Binder design against a Thermus heavy-metal-associated domain

The target is a heavy-metal-associated domain-containing protein from Thermus: MNRVLIGIRGEPTPEGMERILKALRDLEGTSQVQATGPAQVLVEYDPQVLTVMDLLRTIREQGFLAGML

The starting minibinder is: SEEAERLIEEALDDLASNGGISDEELEKFRTILEEVVVRLPSMSIEELLEMVEEFVEIYFWFRGIDDEEEYEEILRSLEDFVYRLRDIEEEEQ

Computed backbone of the complex, before any changes:
């Protein structure tokens, strides 16, 4: 398992954060997804299934720019 | 493999020396390099090159960096790594 802390530009609304968390949790290969701050998400994932780029793309699909912290 | 680990450290050294990447930022690049190693058996060379290019684009965009020379140096380092890793895999087949 890999673990990454992701920062989200433009602090999402609570509704936006819930969309991000749901989208990440719906991915095959994530094991834990939690908001660790109003613009921070901690993700645990299987590197055999997902890359960090898959996570960032997923967040962008929800309308947010994200990067590794 | 021991060879892949060596290539990772060489790439990180190149990024620090030629790309100007700080020690704190190098860990982000270590993450992508390690993921390239893990995904090598399941992704084509073209897919791996596209992945590293996209990583650099997002890195620059998220950080607000607009330095074409730095971008090209970092991209070169990552692409060189992908090609070298492919060569090792072919030798180990």
């Amino acid at each position: 398992m890999n673990r990454v802390l992701i920062g989200i530009r433009g602090e999402p609304t609570p509704e936006g954060m819930e969309r991000i968390l749901k989208a990440l949790r719906d991915l095959e290969g994530t094991s834990q997804v939690q908001a660790t701050g109003p613009a921070q998400v901690l993700v645990e994932y299987d590197p055999q299934v997902l890359t960090v780029m898959d996570l960032l793309r997923t967040i962008r699909e929800q309308g947010f720019l994200a990067g590794m912290l | 493999s021991e060879e892949a680990e060596r290539l990772i450290e060489e790439a990180l050294d190149d990024l620090a020396s030629n790309g100007g990447i700080s020690d704190e930022e190098l860990e982000k690049f270590r993450t992508i390099l390690e993921e390239v190693v893990v995904r090598l058996p399941s992704m084509s060379i073209e897919e791996l090159l596209e992945m590293v290019e996209e990583f650099v684009e997002i890195y620059f965009w998220f950080r607000g960096i607009d330095d074409e020379e730095e971008y090209e140096e970092i991209l070169r380092s990552l692409e060189d790594f992908v090609y070298r890793l492919r060569d090792i895999e072919e030798e180990e087949q």

All structures and effects described here come from computational prediction rather than measurement, and real binding may differ.

The first design is K28Y/T31M, both in the binder's second helix. K28 hydrogen-bonds to the backbone of target M68 and lies against M68 and L69, while T31 touches target V52 and M68. This variant is predicted to bind far less tightly than the starting sequence, which remains our template. It cannot be placed on the target with confidence, so there are no contacts to interpret and neither mutation can be singled out.

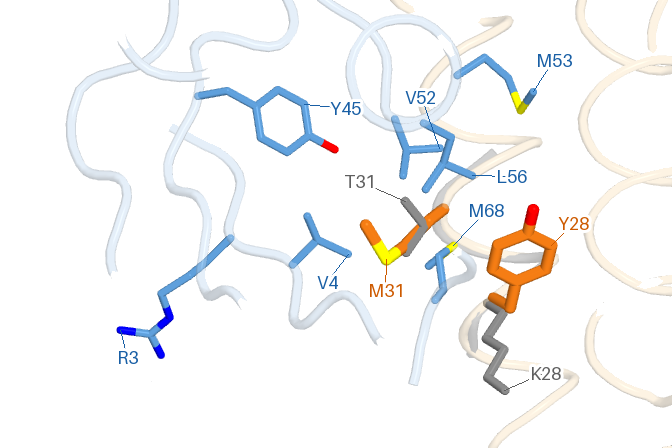
K28Y/T31M laid onto the earlier design's pose near target Y45, V52 and M68, with old side chains in gray, new ones in orange and target residues in blue. Dashes in these pictures mark polar contacts in a single prediction; some don't hold up in repeat predictions, and the text doesn't count them.

T31V/R63H pairs a mutation at the threonine facing target V52 and M68 with one in helix 3, where R63 has no lasting contact. Predicted affinity is gained, and this becomes the template. V31 meets the same partners, and H63 stays out of contact. Trading a hydroxyl for a methyl plausibly suits those nonpolar neighbours, though a contribution from R63H cannot be excluded.

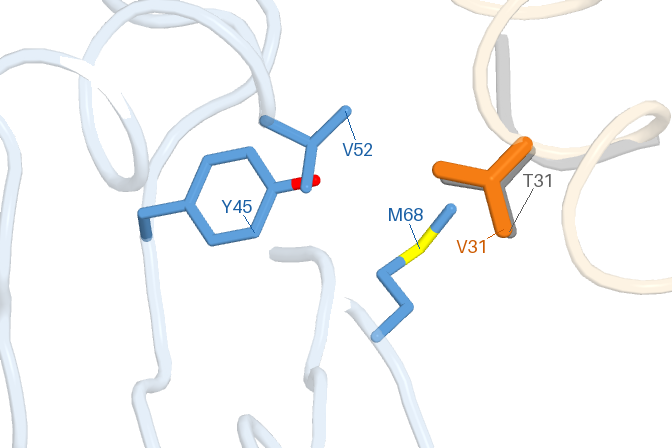
T31V beside target Y45, V52 and M68.

W61E changes a helix 3 tryptophan that rests on target R60 and L65. The predicted call is much better, and E61 is carried forward. The glutamate still touches L65 and now forms a salt bridge with R60. An acid probably complements this arginine better than the large ring does.

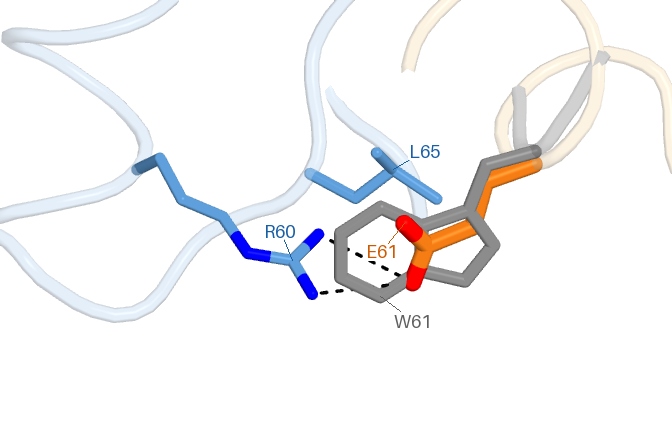
W61E with target R60 and L65.

E35D/E61S alters that glutamate along with E35 in helix 2, which hydrogen-bonds to target Y45 and the V52 backbone and fits against Y45, T51 and V52. The variant is predicted to bind less tightly than the template and is dropped. D35 keeps the backbone bond and T51 but loses Y45, while S61 keeps L65 but loses the R60 salt bridge. Either loss could be responsible.

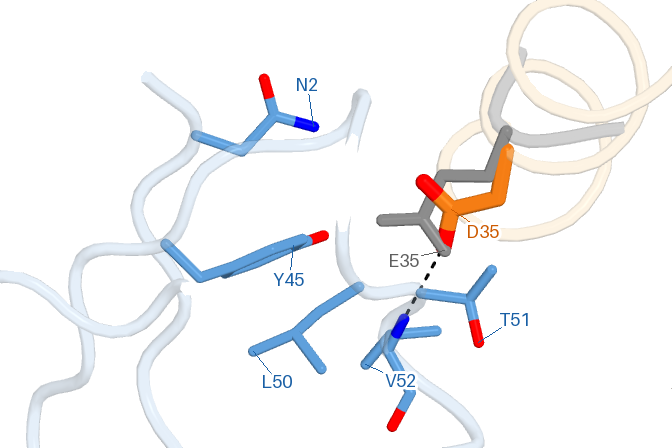
E35D near target Y45, T51 and V52.

E54A trims a helix 3 glutamate that leans on target M53 and pairs with target R57. As a result, affinity is expected to fall, and we keep E54. Alanine hardly reaches either partner. Binder E50 takes up a salt bridge with R57, but apparently cannot replace both the charge pairing and the packing of E54.

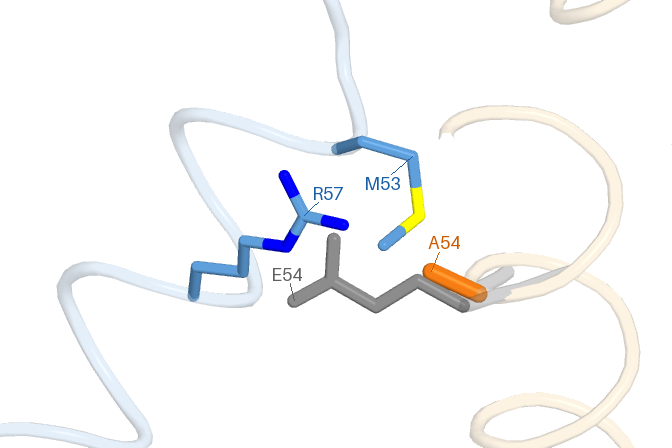
E54A with target M53 and R57.

M51L, also in helix 3, replaces a methionine lying on target T51 and M53. The predicted call is no real difference, so the template stands. Leucine gives up T51 but holds M53, suggesting that a nonpolar contact with M53 is enough here.

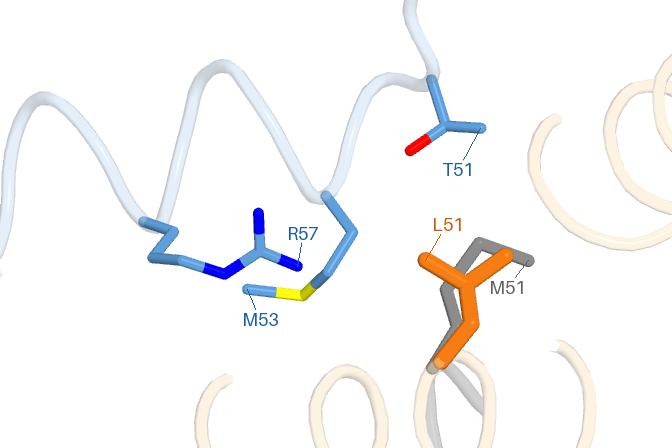
M51L near target T51, M53 and R57.

E35Y puts an aromatic ring in place of the glutamate bonded to target Y45 and the V52 backbone. The variant is predicted to bind far less tightly, and it is discarded. Y35 touches only T51, the hydrogen bonds are gone, and binder V38 comes away from target P47 and Q48. The ring probably cannot fit where the carboxylate accepts its bonds, and so disturbs the neighbouring packing.

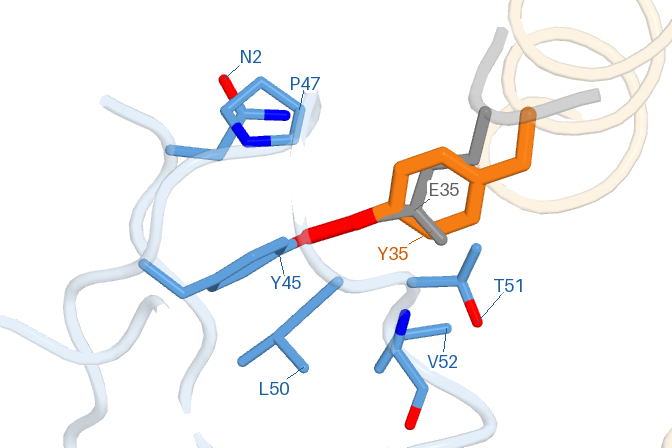
E35Y among target Y45, P47, T51 and V52.

K28Y now comes by itself, replacing the lysine that meets target M68 and L69. Modelled affinity is lost, and K28 stays. Tyrosine still lies against both residues, but the hydrogen bond to the M68 backbone disappears, which is the likely cost. The drop is smaller than with K28Y/T31M, hinting that M31 also hurt, although the templates differ.

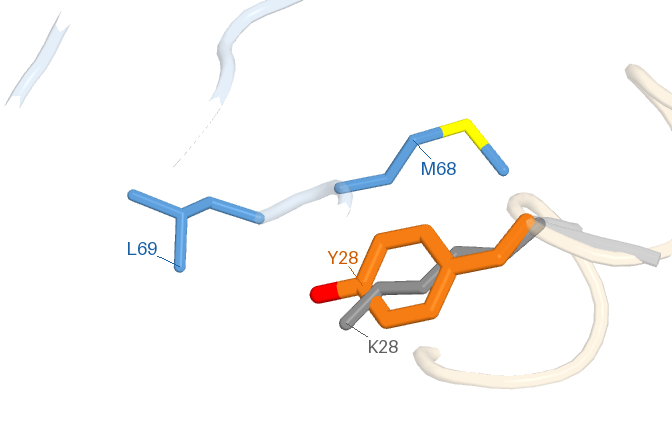
K28Y beside target M68 and L69.

I58N makes a polar residue of a helix 3 isoleucine that sits against target M53 and L56. The computed call is better, and this is the new template. Asparagine lets go of L56, keeps M53 and hydrogen-bonds to the backbone of target A66, while binder E35 gains a bond to target N2. The amide probably helps by satisfying a backbone group on the target's strand, which isoleucine cannot do.

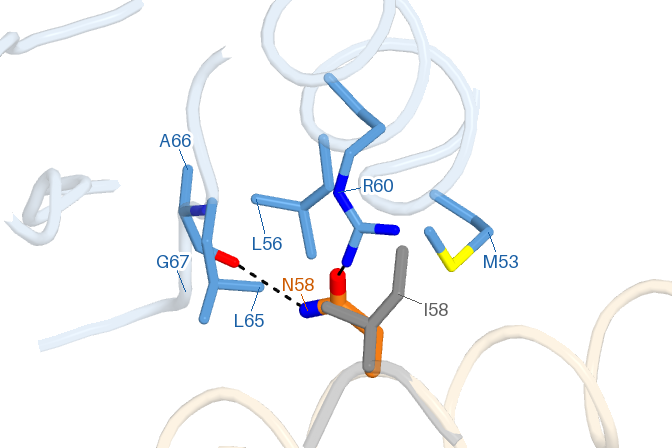
I58N with target M53, L56 and A66.

E24K/S42K introduces lysines in helix 2 and the following loop, where neither original residue holds a steady contact. The variant is expected to bind about as tightly as the template, and is not adopted. K24 stays clear of the target, while K42 hydrogen-bonds to the backbone of target Q48. Binder R39 rearranges and loses its bond to target V49, so gains and losses along this edge may cancel.

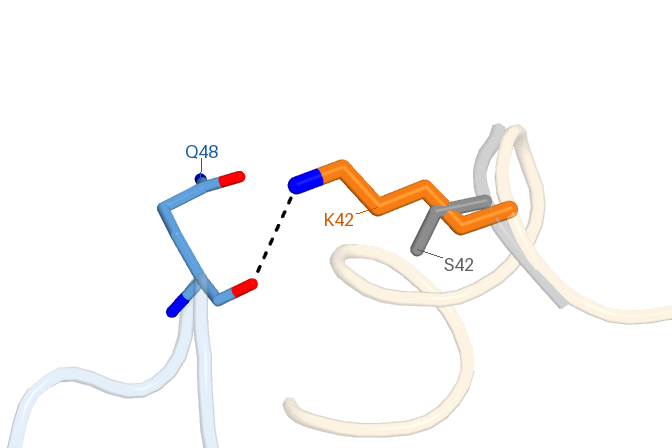
S42K next to target Q48.

M51D places an acid at the helix 3 methionine, which in this template touches only target M53. Predicted affinity declines, and M51 is retained. D51 forms a salt bridge with target R57 but leaves M53, and binder V31 loses target V52. Since leucine was tolerated, the nonpolar contact seems worth more than another charge on an arginine already paired with binder E54.

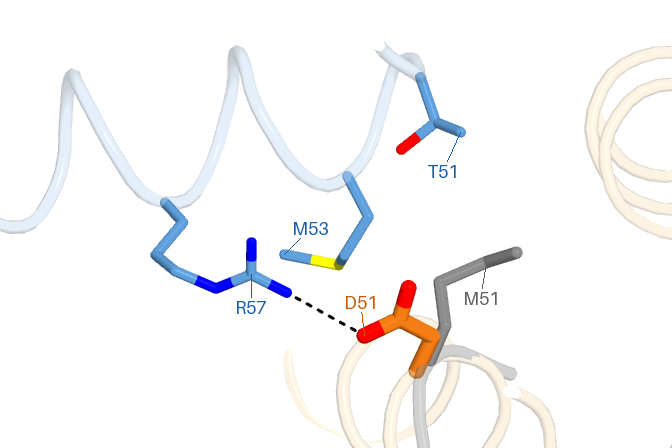
M51D near target T51, M53 and R57.

E35D alone shortens the helix 2 glutamate, now bonded to target N2, Y45 and the V52 backbone. The predicted call is about even, and the template is unchanged. Aspartate loses N2 and some packing but keeps the bonds to Y45 and V52, so the carboxylate seems to matter more than its reach. This points toward E61S as the trouble in the earlier pair, with the caution that D35 did not reach Y45 in that background.

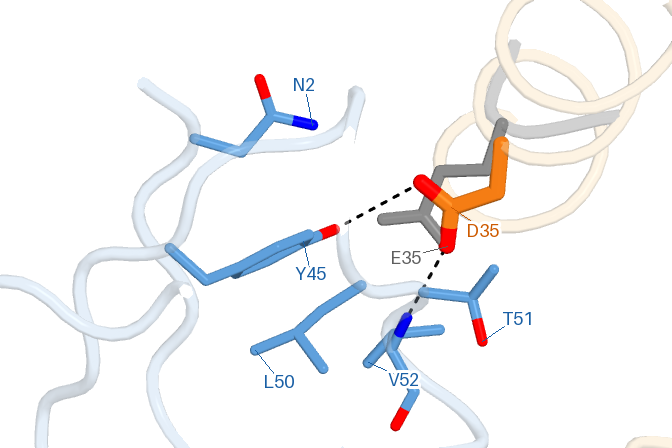
E35D with target N2, Y45, T51 and V52.

R39M replaces a helix 2 arginine that touches target Q48 and hydrogen-bonds to the backbone of target V49. Taken alone, the variant is expected to bind about as tightly as the template, and we leave it aside. Methionine settles along target V49, L50 and T51, and this packing may offset the lost bond.

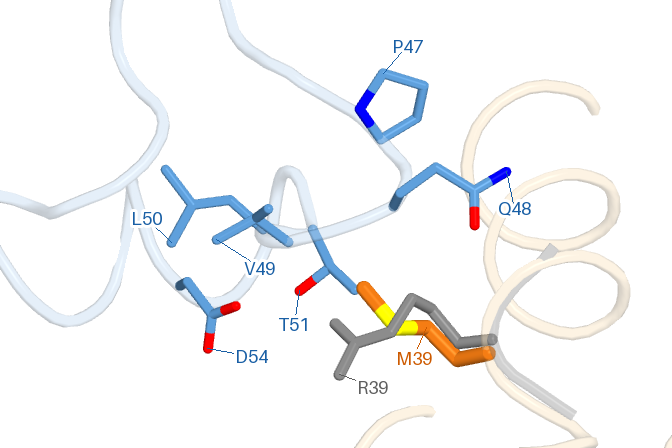
R39M along target Q48, V49, L50 and T51.

E24K by itself reverses a charge in helix 2, at a residue with no stable target contact. Computed affinity is neither gained nor lost, and E24 stays. The lysine finds no partner either, as fits a position outside the interface.

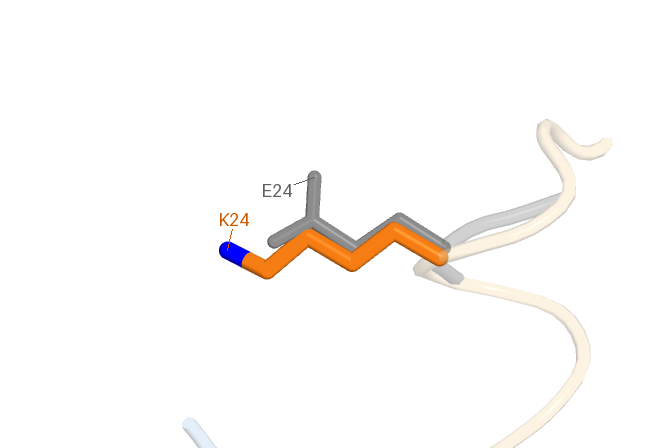
E24K, with no target residue close enough to be drawn.

R39M/E73K combines the mutation facing target Q48 and V49 with a charge reversal in helix 4, where E73 is out of contact. The predicted call is no difference, and neither is kept. M39 again lies along target V49, L50 and T51, and K73 does not engage the target, so the pair behaves much like R39M alone.

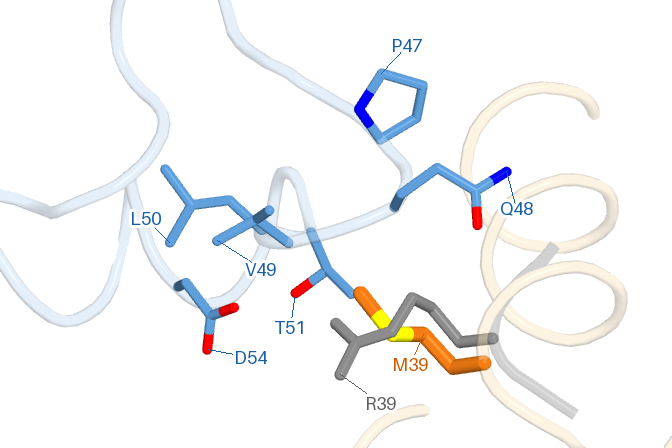
R39M, from the paired design, beside target V49, L50 and T51.

E35D/E50D shortens both the glutamate bonded to target N2, Y45 and V52 and a helix 3 glutamate with no persistent contact in this template. The variant is predicted to roughly match the template in binding, and does not replace it. D35 again holds Y45 and the V52 backbone, which probably preserves what matters, and D50 remains unengaged.

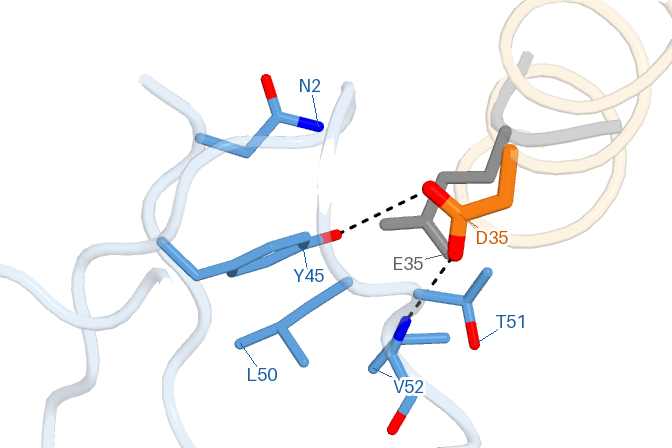
E35D, from the paired design, near target Y45, T51 and V52.

E54D/F62L changes two helix 3 residues. E54 contacts target M53 and R57, while F62 covers target G7, R9, A66, G67 and L69 and hydrogen-bonds to R9 through its own backbone. Predicted affinity is essentially unchanged, and the template stays. D54 keeps M53 and the R57 salt bridge. L62 keeps the backbone bond and rests on a smaller patch, target L65 and A66. Each seems to preserve enough of the original role, though neither is tested alone.

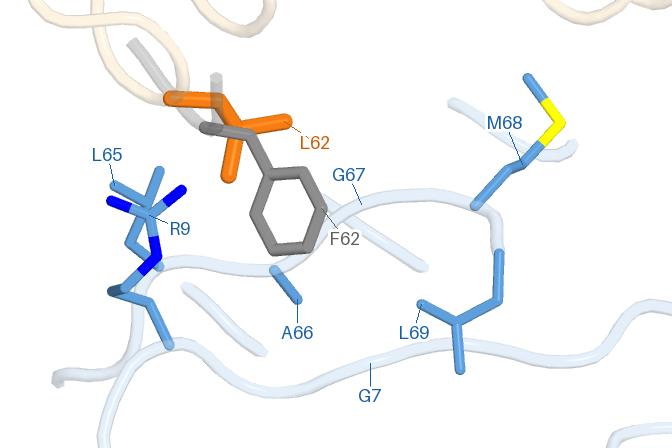
F62L near target G7, R9, L65, A66 and G67.

The best design overall carries T31V/I58N/W61E/R63H. It has a confidently modelled interface and is predicted to bind far better than the starting sequence: SEEAERLIEEALDDLASNGGISDEELEKFRVILEEVVVRLPSMSIEELLEMVEEFVENYFEFHGIDDEEEYEEILRSLEDFVYRLRDIEEEEQ

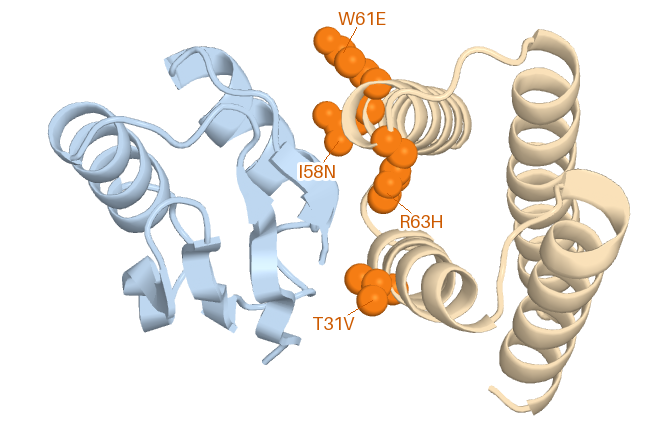
The final complex, with the target in pale blue, the binder in pale orange and the side chains that differ from the start as orange spheres.

The predictions favor a binder whose second and third helices combine modest nonpolar side chains with well-placed polar ones. On helix 2, they favor lysine at 28 for the backbone of target M68, valine at 31 against target V52 and M68 (seen only alongside R63H), and glutamate or aspartate at 35 for target Y45 and the V52 backbone. On helix 3, they favor methionine or leucine at 51 against target M53, an acid at 54 for target R57, asparagine at 58 for the backbone of target A66, and glutamate at 61 for target R60. Phenylalanine or, apparently, leucine serves at 62. Binder V38 and F55 also pack in the interface but were never varied.

The predictions argue against aromatic rings at binder positions 28, 35 and 61, against removing the acid at 54, and against exchanging the nonpolar contact at 51 for a charge. The mutations tried at 24, 39, 42, 50 and 73 make little predicted difference, even when they add contacts.